# A nanobody against a Chryseolinea YCII-related protein

The surface this nanobody covers on its target, a YCII-related domain-containing protein from Chryseolinea, combines helices, a stretch of strand and neighbouring loops. All structures here are modelled, and every effect comes from comparing computed interfaces rather than from measurement.

Target sequence: MDKKYFVMKLIPPRADFALTMSDAERNVMLQHIEYWKPSLENGKLLVYGPVLDPKGVWGLAIVCVESEDEARALMSKDPALTINTYEMYPMRASVKQ

Starting nanobody: QVQLVESGGGLVQAGGSLRLSCAASGLIDSIDILGWFRQAPGKEREFVAAITRLGGTMYADSVKGRFTISRDNSKNTQYLQMNSLKPEDTAVYYCAAFGLDPGLGAYFSRYWGQGTQVTVSS

The two are predicted to dock like this:
């Protein structure tokens, strides 16, 4: 009913992370991807993926949820947080029907 | 599959220059980032430089200001211009290609060339 939108920036531990992951780091990022799949399927995650920023690849996610608490819960349970950090901001959005 | 073919390595005196080339072929539409890594004897392979499809560049601190990566998208070829070479730059240089695929876990597809030796004498 009342939809709220949040942008999440997944910040890697170093600028070249996407190019230099160890096997252990790669395994964490696989868990990260599996973690978000249900939210993509149920429509809470509208779009996500790597951003090819020349200062370093980072992750973008945009969620549509009922509250800020729900957004923070989704963000805080992401396995990627063992090696990455998140920034989260509310946003206004126009989305395709 | 992506194939990478390097050229341009060799022996050069300190202070000299070399230009490495790397041609990419195969399923190149899946490649987002091209780059160079190097490996000195007894050391791990280390990042040198990378360039995105739109021309954004990133360099390791040890080569910043001396090395320049570029690409010619019409030829699917990237270049590493190495100036002011030091004995510490002696290594096998590997061309690299990276595909960032959200469906396969973004950050995962990596392809390597066979390497080309760069030797910098003092």
């Amino acid at each position: 009913m009342d939809k709220k939108y949040f942008v999440m920036k997944l910040i890697p531990p170093r600028a070249d992370f996407a190019l230099t992951m160890s096997d252990a780091e790669r395994n964490v990022m696989l868990q990260h991807i599996e973690y978000w799949k249900p939210s993509l399927e149920n429509g809470k995650l509208l779009v996500y993926g790597p951003v090819l920023d020349p200062k370093g690849v980072w992750g973008l996610a945009i969620v549509c949820v009922e509250s800020e608490d729900e957004a923070r819960a989704l963000m805080s349970k992401d396995p990627a947080l063992t090696i990455n950090t998140y920034e989260m901001y509310p946003m206004r959005a126009s989305v395709k029907q | 599959q992506v194939q990478l073919v390097e050229s341009g390595g060799g022996l050069v005196q300190a202070g000299g220059s070399l230009r490495l080339s790397c041609a990419a072929s195969g399923l190149i539409d899946s490649i987002d980032i091209l780059g160079w890594f190097r490996q000195a004897p007894g050391k791990e392979r280390e990042f040198v430089a990378a360039i995105t499809r739109l021309g954004g560049t990133m360099y390791a601190d040890s080569v910043k200001g001396r090395f320049t990566i570029s690409r010619d998208n019409s030829k699917n070829t990237q270049y590493l211009q190495m100036n002011s070479l030091k004995p510490e730059d002696t290594a096998v240089y590997y061309c690299a290609a990276f595909g960032l695929d959200p469906g396969l876990g973004a950050y995962f597809s990596r392809y390597w060339g066979q390497g080309t030796q760069v030797t910098v004498s003092s």

Residues are numbered sequentially along each chain, without an antibody numbering scheme. Each variant is made from, and compared with, the best design so far, called the current lead.

## CDR3 and CDR2 across the site

What do P102T, L104P and F108Y do together in CDR3? Binder Pro102 grazes target Tyr48 and Pro50, Leu104 grazes target Ile33, and Phe108 rests on target Arg26 and Leu30.

Prediction: The effect is positive, and this variant becomes the current lead. The pose shifts, placing Thr102 against target Ile33 and Tyr48, while Pro104 has no stable contact. Tyr108 meets target Met21, Met29 and Ile33 and makes a backbone hydrogen bond to Arg26. Fuller hydrophobic packing may explain the gain, though no substitution is isolated.

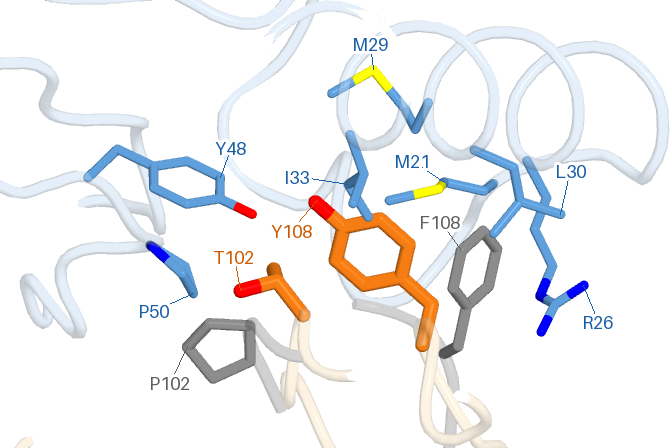
F108Y and P102T near target Met21, Arg26, Ile33 and Tyr48, with old side chains gray, new ones orange and target residues blue. These views use one predicted model apiece and draw its polar contacts as dashes; a bond that most other predictions lack is treated as absent in the text.

How about T52I, M58L, G105E and Y107F? In CDR2, Thr52 brushes target Leu52, and Met58 brushes target Pro54 and Gly56. Binder Gly105 has no lasting contact, while Tyr107 lies on target Leu30 and Ile33 and hydrogen-bonds to Lys37 and Arg26.

Prediction: Affinity increases in the model, and all four substitutions are carried forward. Binder Ile52 covers target Leu52 and Pro54, Leu58 reaches target Ala15 and Asp16, and Glu105 stays free. Phe107 loses the Lys37 bond but keeps its backbone bond and lies along target Arg26, Met29, Leu30 and Ile33. Both loops plausibly bury more nonpolar surface.

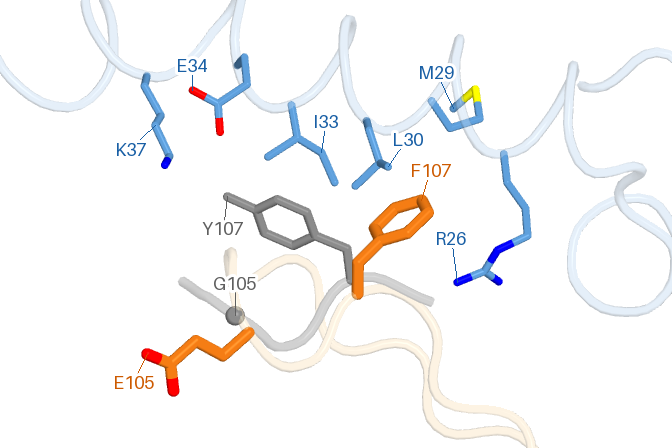
Y107F and G105E beside target Arg26, Met29, Leu30, Ile33, Glu34 and Lys37.

What follows from L100T, F107N, Y108L and R110S? Binder Leu100 sits on target Pro50, Leu52 and Val57, Phe107 on the target helix spanning Arg26 to Ile33, Tyr108 on target Ala18 and Met21, and Arg110 against the like-charged target Arg26.

Prediction: The effect is strongly negative. In a shifted pose, Thr100 and Leu108 only skim the target, Asn107 retains just target Ile33, and Ser110 loses contact. The loss of large hydrophobic side chains probably outweighs any relief of charge repulsion.

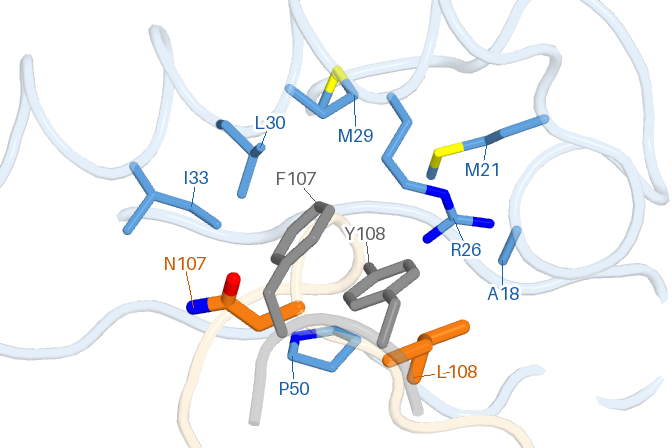
F107N and Y108L with target Ala18, Met21, Arg26 and Ile33.

What if T102P, F107Y and Y108F restore the starting residues at these positions? In the current lead, Thr102 touches target Ile33 and Pro50, while Phe107 and Tyr108 both make backbone hydrogen bonds to target Arg26.

Prediction: Computed affinity decreases. Pro102 meets target Tyr48 and Pro50, with a backbone bond to Tyr48, but Tyr107 has no steady partner and Phe108 keeps only target Met21. A looser hold on the helix is the likely cost.

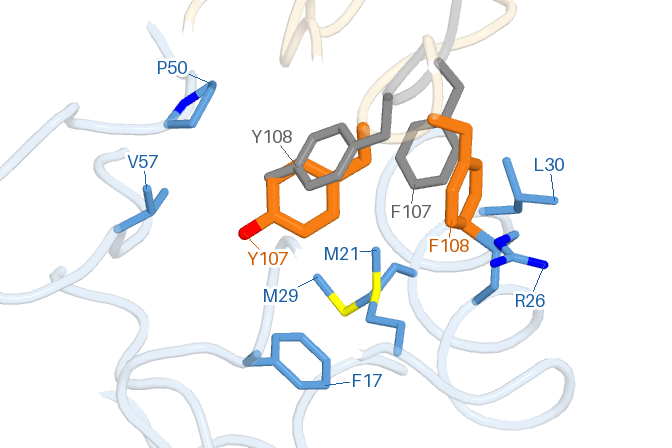
F107Y and Y108F near target Met21, Arg26 and Met29, with the old binder laid onto the new pose.

Does G103D matter? Binder Gly103 lies in CDR3 without a consistent target contact.

Prediction: The effect is neutral, and the current lead stays. Asp103 finds no partner either, which may be why its charge is tolerated. New contacts from Pro104 to target Ile33 and from Tyr108 to target Pro50 bring no net benefit.

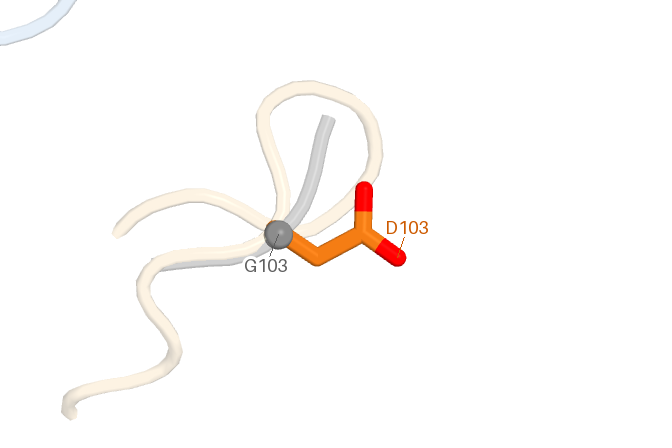
G103D, with no target residue near enough to draw.

What happens when CDR2 takes I52N, R53N and G56Y? Binder Ile52 and Arg53 both lean on target Leu52. Ile52 also covers target Pro54, which binder Gly56 just grazes.

Prediction: Modelled affinity decreases sharply. Asn52 hydrogen-bonds to the backbone of target Leu52, Asn53 disengages, and Tyr56 rests on target Pro54. The new bond seems a poor exchange for nonpolar packing around the target leucine.

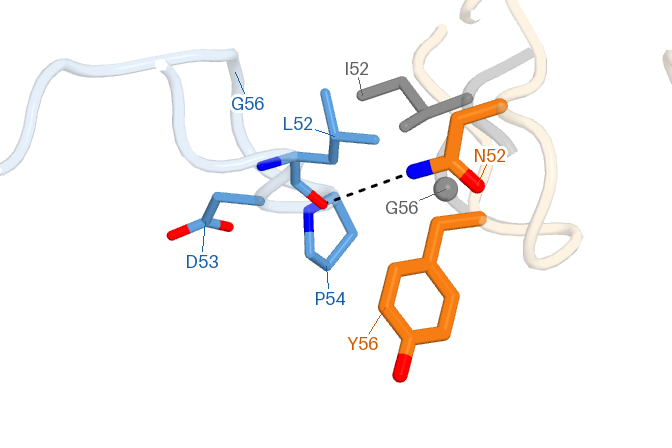
I52N and G56Y against target Leu52, Asp53, Pro54 and Gly56.

How do D32F, G56L and F107Y, one in each CDR, play out? Binder Asp32 contacts target Leu52, binder Gly56 sits at the edge of target Pro54, and Phe107 lines the target helix.

Prediction: There is a large negative effect. The model cannot place this variant reliably, so contacts cannot tell us which substitution is responsible.

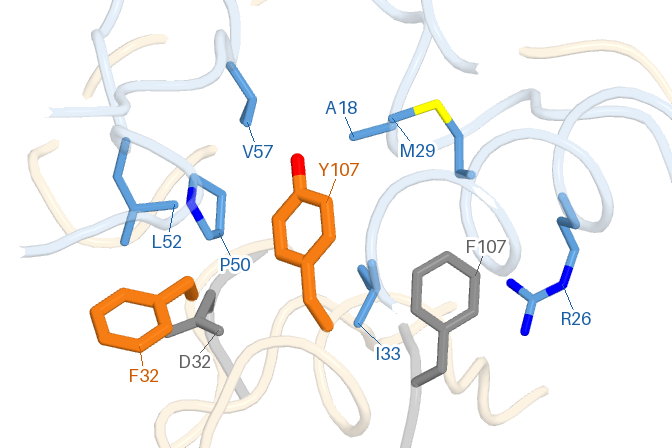
F107Y and D32F laid onto the earlier design's pose, near target Arg26, Met29, Ile33 and Leu52.

## The target helix and the patch around target Pro50

What does F107W do alone? Binder Phe107 fits against target Arg26, Met29, Leu30 and Ile33.

Prediction: Expected affinity decreases. Trp107 holds no steady contact, Leu100 loses target Leu52, and Thr102 trades target Ile33 for Tyr48. The indole may be too bulky for this seat, displacing its neighbours in the loop.

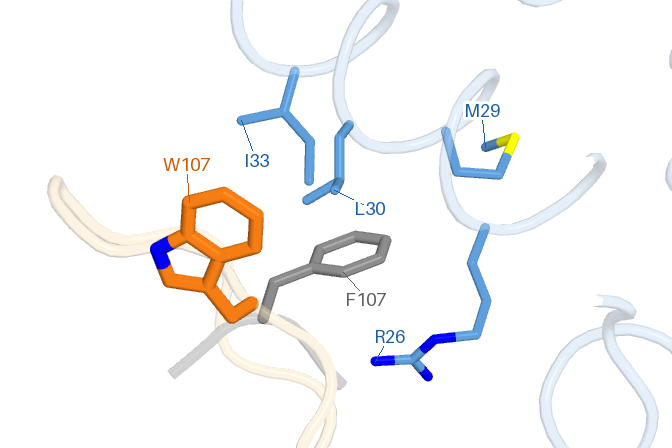
F107W beside target Arg26, Met29, Leu30 and Ile33.

And L100F? Binder Leu100 nestles among target Pro50, Leu52 and Val57.

Prediction: The effect is negative. Phe100 keeps target Pro50 and reaches Ala18 but leaves Leu52 and Val57. Phe107 also loses target Arg26, and Thr102 loses target Ile33. A flat ring apparently fits this patch less well than a branched aliphatic chain, although both are hydrophobic.

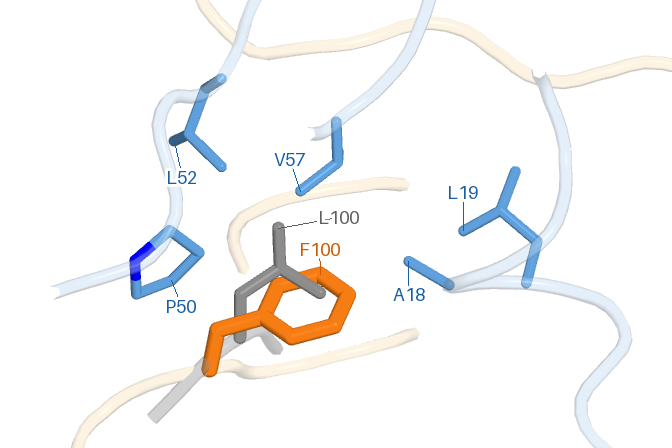
L100F among target Ala18, Leu19, Pro50, Leu52 and Val57.

What about F107Y by itself? It adds a hydroxyl to binder Phe107, whose ring runs along the target helix from Arg26 to Ile33.

Prediction: Affinity is computed to decrease. Tyr107 moves to target Ala18, Met21 and Met29, and Tyr108 loses target Ala18 and its backbone bond to Arg26. Burying a hydroxyl without a partner is costly, which could explain why the ring relocates.

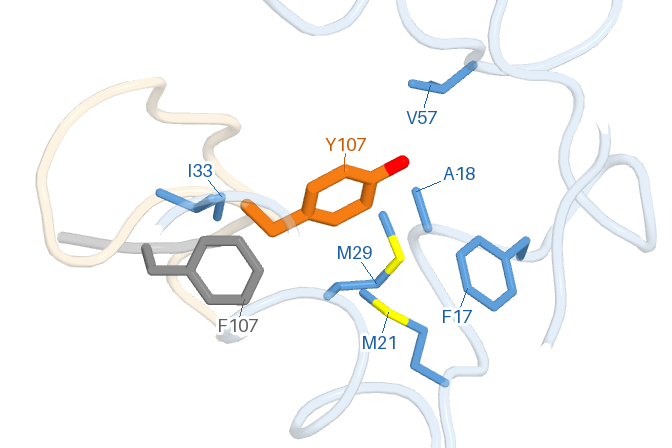
F107Y near target Ala18, Met21 and Met29, with the old binder laid onto the new pose.

Where does combining G56E, L100P and F107Y take the design? Binder Gly56 lightly touches target Pro54, Leu100 fills the patch around target Pro50, and Phe107 covers the helix.

Prediction: The effect is strongly negative, and no dependable pose emerges. Proline could distort CDR3, adding to the cost of tyrosine seen above, but there are no contacts to confirm that.

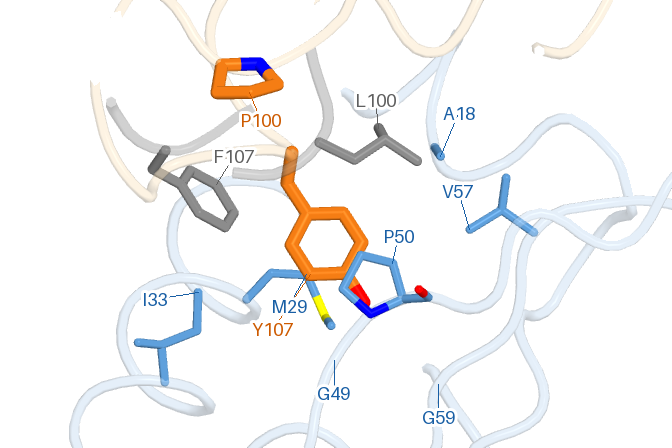
F107Y and L100P laid onto the earlier design's pose, near target Met29, Ile33, Pro50 and Val57.

## Around target Leu19 and Tyr48

What comes of A50W in CDR2? Binder Ala50 makes only glancing contact with target Leu19.

Prediction: Modelled affinity decreases. Trp50 reaches target Asp16, Leu19, Gly56 and Val57, but binder Leu58 loses target Ala15 and Asp16, and framework Phe47 loses target Thr20. The large ring seems to win its contacts by crowding out existing ones.

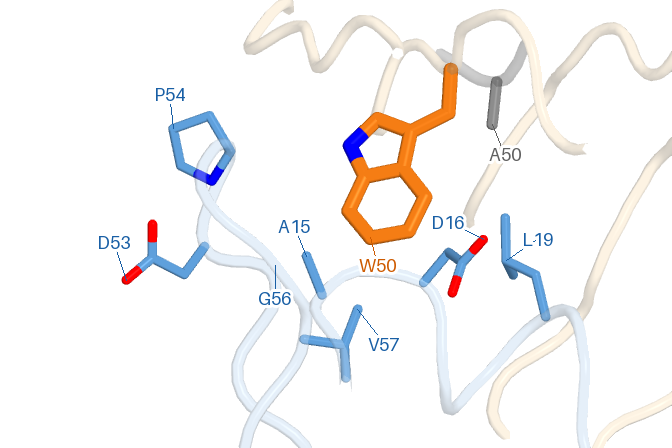
A50W with target Ala15, Asp16, Leu19, Gly56 and Val57.

How does T102I compare? Binder Thr102 bridges target Ile33 and Pro50.

Prediction: Expected affinity is essentially unchanged, so threonine stays. Ile102 keeps both contacts and adds target Tyr48. Threonine and isoleucine both branch at the beta carbon, suggesting that shape matters more here than the hydroxyl.

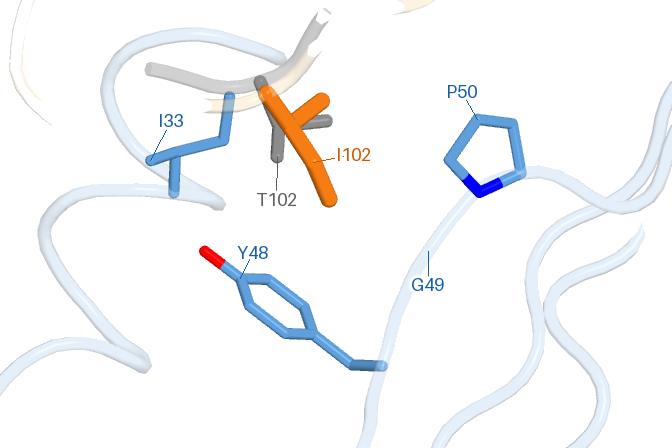
T102I beside target Ile33, Tyr48, Gly49 and Pro50.

What is the result of G56V, L100Y and R110Q? Binder Gly56 skims target Pro54, Leu100 contacts target Pro50, Leu52 and Val57, and Arg110 lies against target Arg26.

Prediction: Computed affinity decreases greatly. The pose shifts, with Val56 on target Pro54, Gln110 on target Leu19, Thr20 and Met21, and Glu105 forming a salt bridge to target Lys37 while nearing the like-charged Glu34. Tyr100 touches target Gly49 and Pro50 but misses Leu52 and Val57, and binder Phe47 and Leu58 lose contacts too. That lost packing may outweigh the additions.

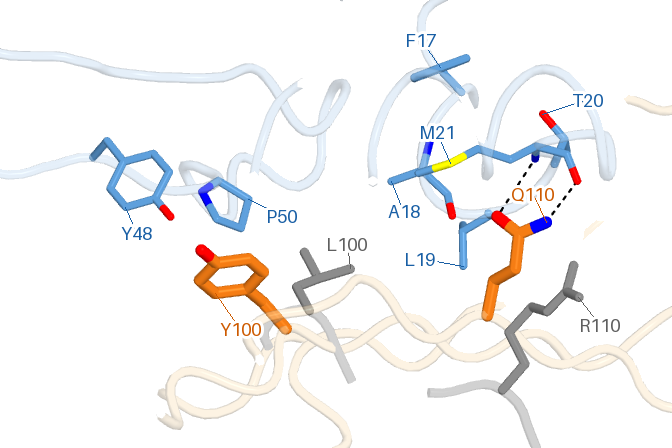
L100Y and R110Q near target Leu19, Thr20, Met21 and Pro50.

What does T102S change? It removes a methyl group from binder Thr102, which sits between target Ile33 and Pro50.

Prediction: The effect is large and negative. Ser102 leaves both residues for target Tyr48, where it forms a backbone hydrogen bond, and Phe107 stops packing against target Arg26. Given that isoleucine is tolerated, a branched side chain probably helps hold the loop between helix and strand.

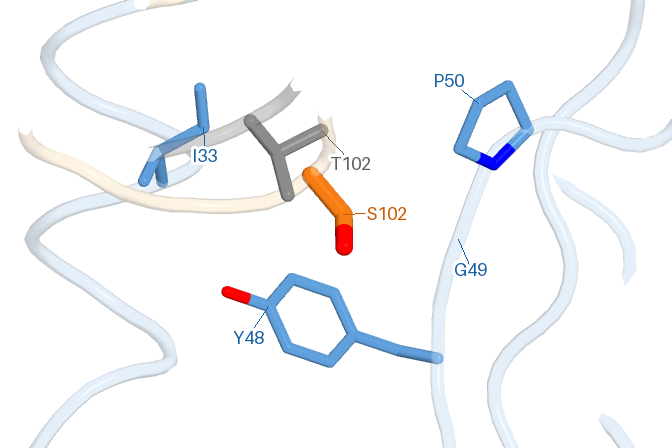
T102S with target Ile33, Tyr48, Gly49 and Pro50.

## Loop positions beside the interface

How does G99R fare? Binder Gly99, next to Leu100 in CDR3, has no persistent target contact.

Prediction: The effect is positive, and this variant becomes the current lead. Arg99 has no persistent contact either, although Phe107 gains target Met21. Replacing a flexible glycine might steady the loop, but the contacts alone do not explain the gain.

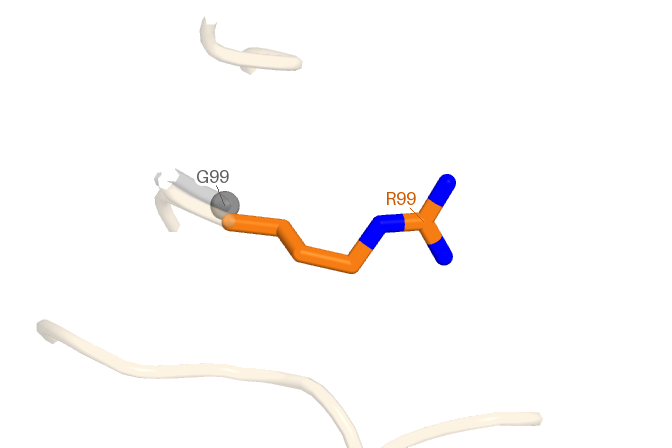
G99R, with no target residue within drawing range.

Does D29S make a difference? Binder Asp29 sits in CDR1 with no regular partner on the target.

Prediction: Modelled affinity stays about level, and the substitution is not kept. Ser29 is also out of contact, so the charge here probably matters little.

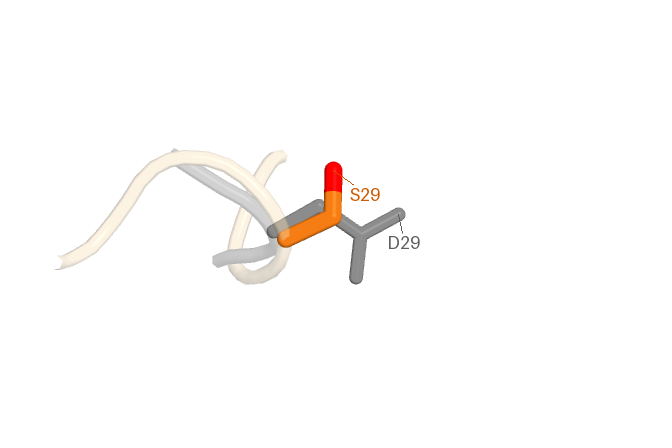
D29S, with no target residue close enough to show.

## What this target wants from a binder

The best design overall is the G99R variant, which carries T52I, M58L, G99R, P102T, L104P, G105E, Y107F and F108Y. Its predicted affinity is far higher than that of the starting nanobody, with moderate confidence in the modelled interface.

Final nanobody: QVQLVESGGGLVQAGGSLRLSCAASGLIDSIDILGWFRQAPGKEREFVAAIIRLGGTLYADSVKGRFTISRDNSKNTQYLQMNSLKPEDTAVYYCAAFRLDTGPEAFYSRYWGQGTQVTVSS

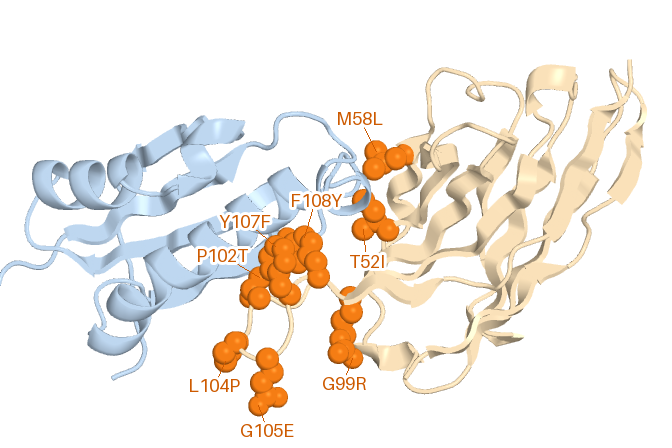
The whole final complex, with the target pale blue, the binder pale orange and side chains that differ from the start as orange spheres.

The predictions favor a mostly hydrophobic interface with closely matched shapes. Binder Ile33, Phe37, Phe47 and Phe98 surround target Leu19, though none was varied. In CDR3, the preferred residues are leucine at 100 for target Pro50, Leu52 and Val57, a beta-branched threonine or isoleucine at 102 for target Ile33 and Pro50, and phenylalanine at 107 for the helix.

Binder Tyr108 covers target Ala18, Met21 and Pro50, and like Phe107 it makes a backbone bond to target Arg26. The aliphatic binder residues Ile52 and Leu58 cover the target's loops. Support for positions 52, 58 and 108 comes only from combined substitutions. Arginine is favored over glycine at binder position 99 without steady contact, while positions 29 and 103 tolerate the charge changes tried.

The predictions argue against phenylalanine at binder position 100, tryptophan at 50 or 107, tyrosine at 107 and serine at 102. On this surface, they disfavor adding bulk or a hydrogen bond at the expense of existing nonpolar packing.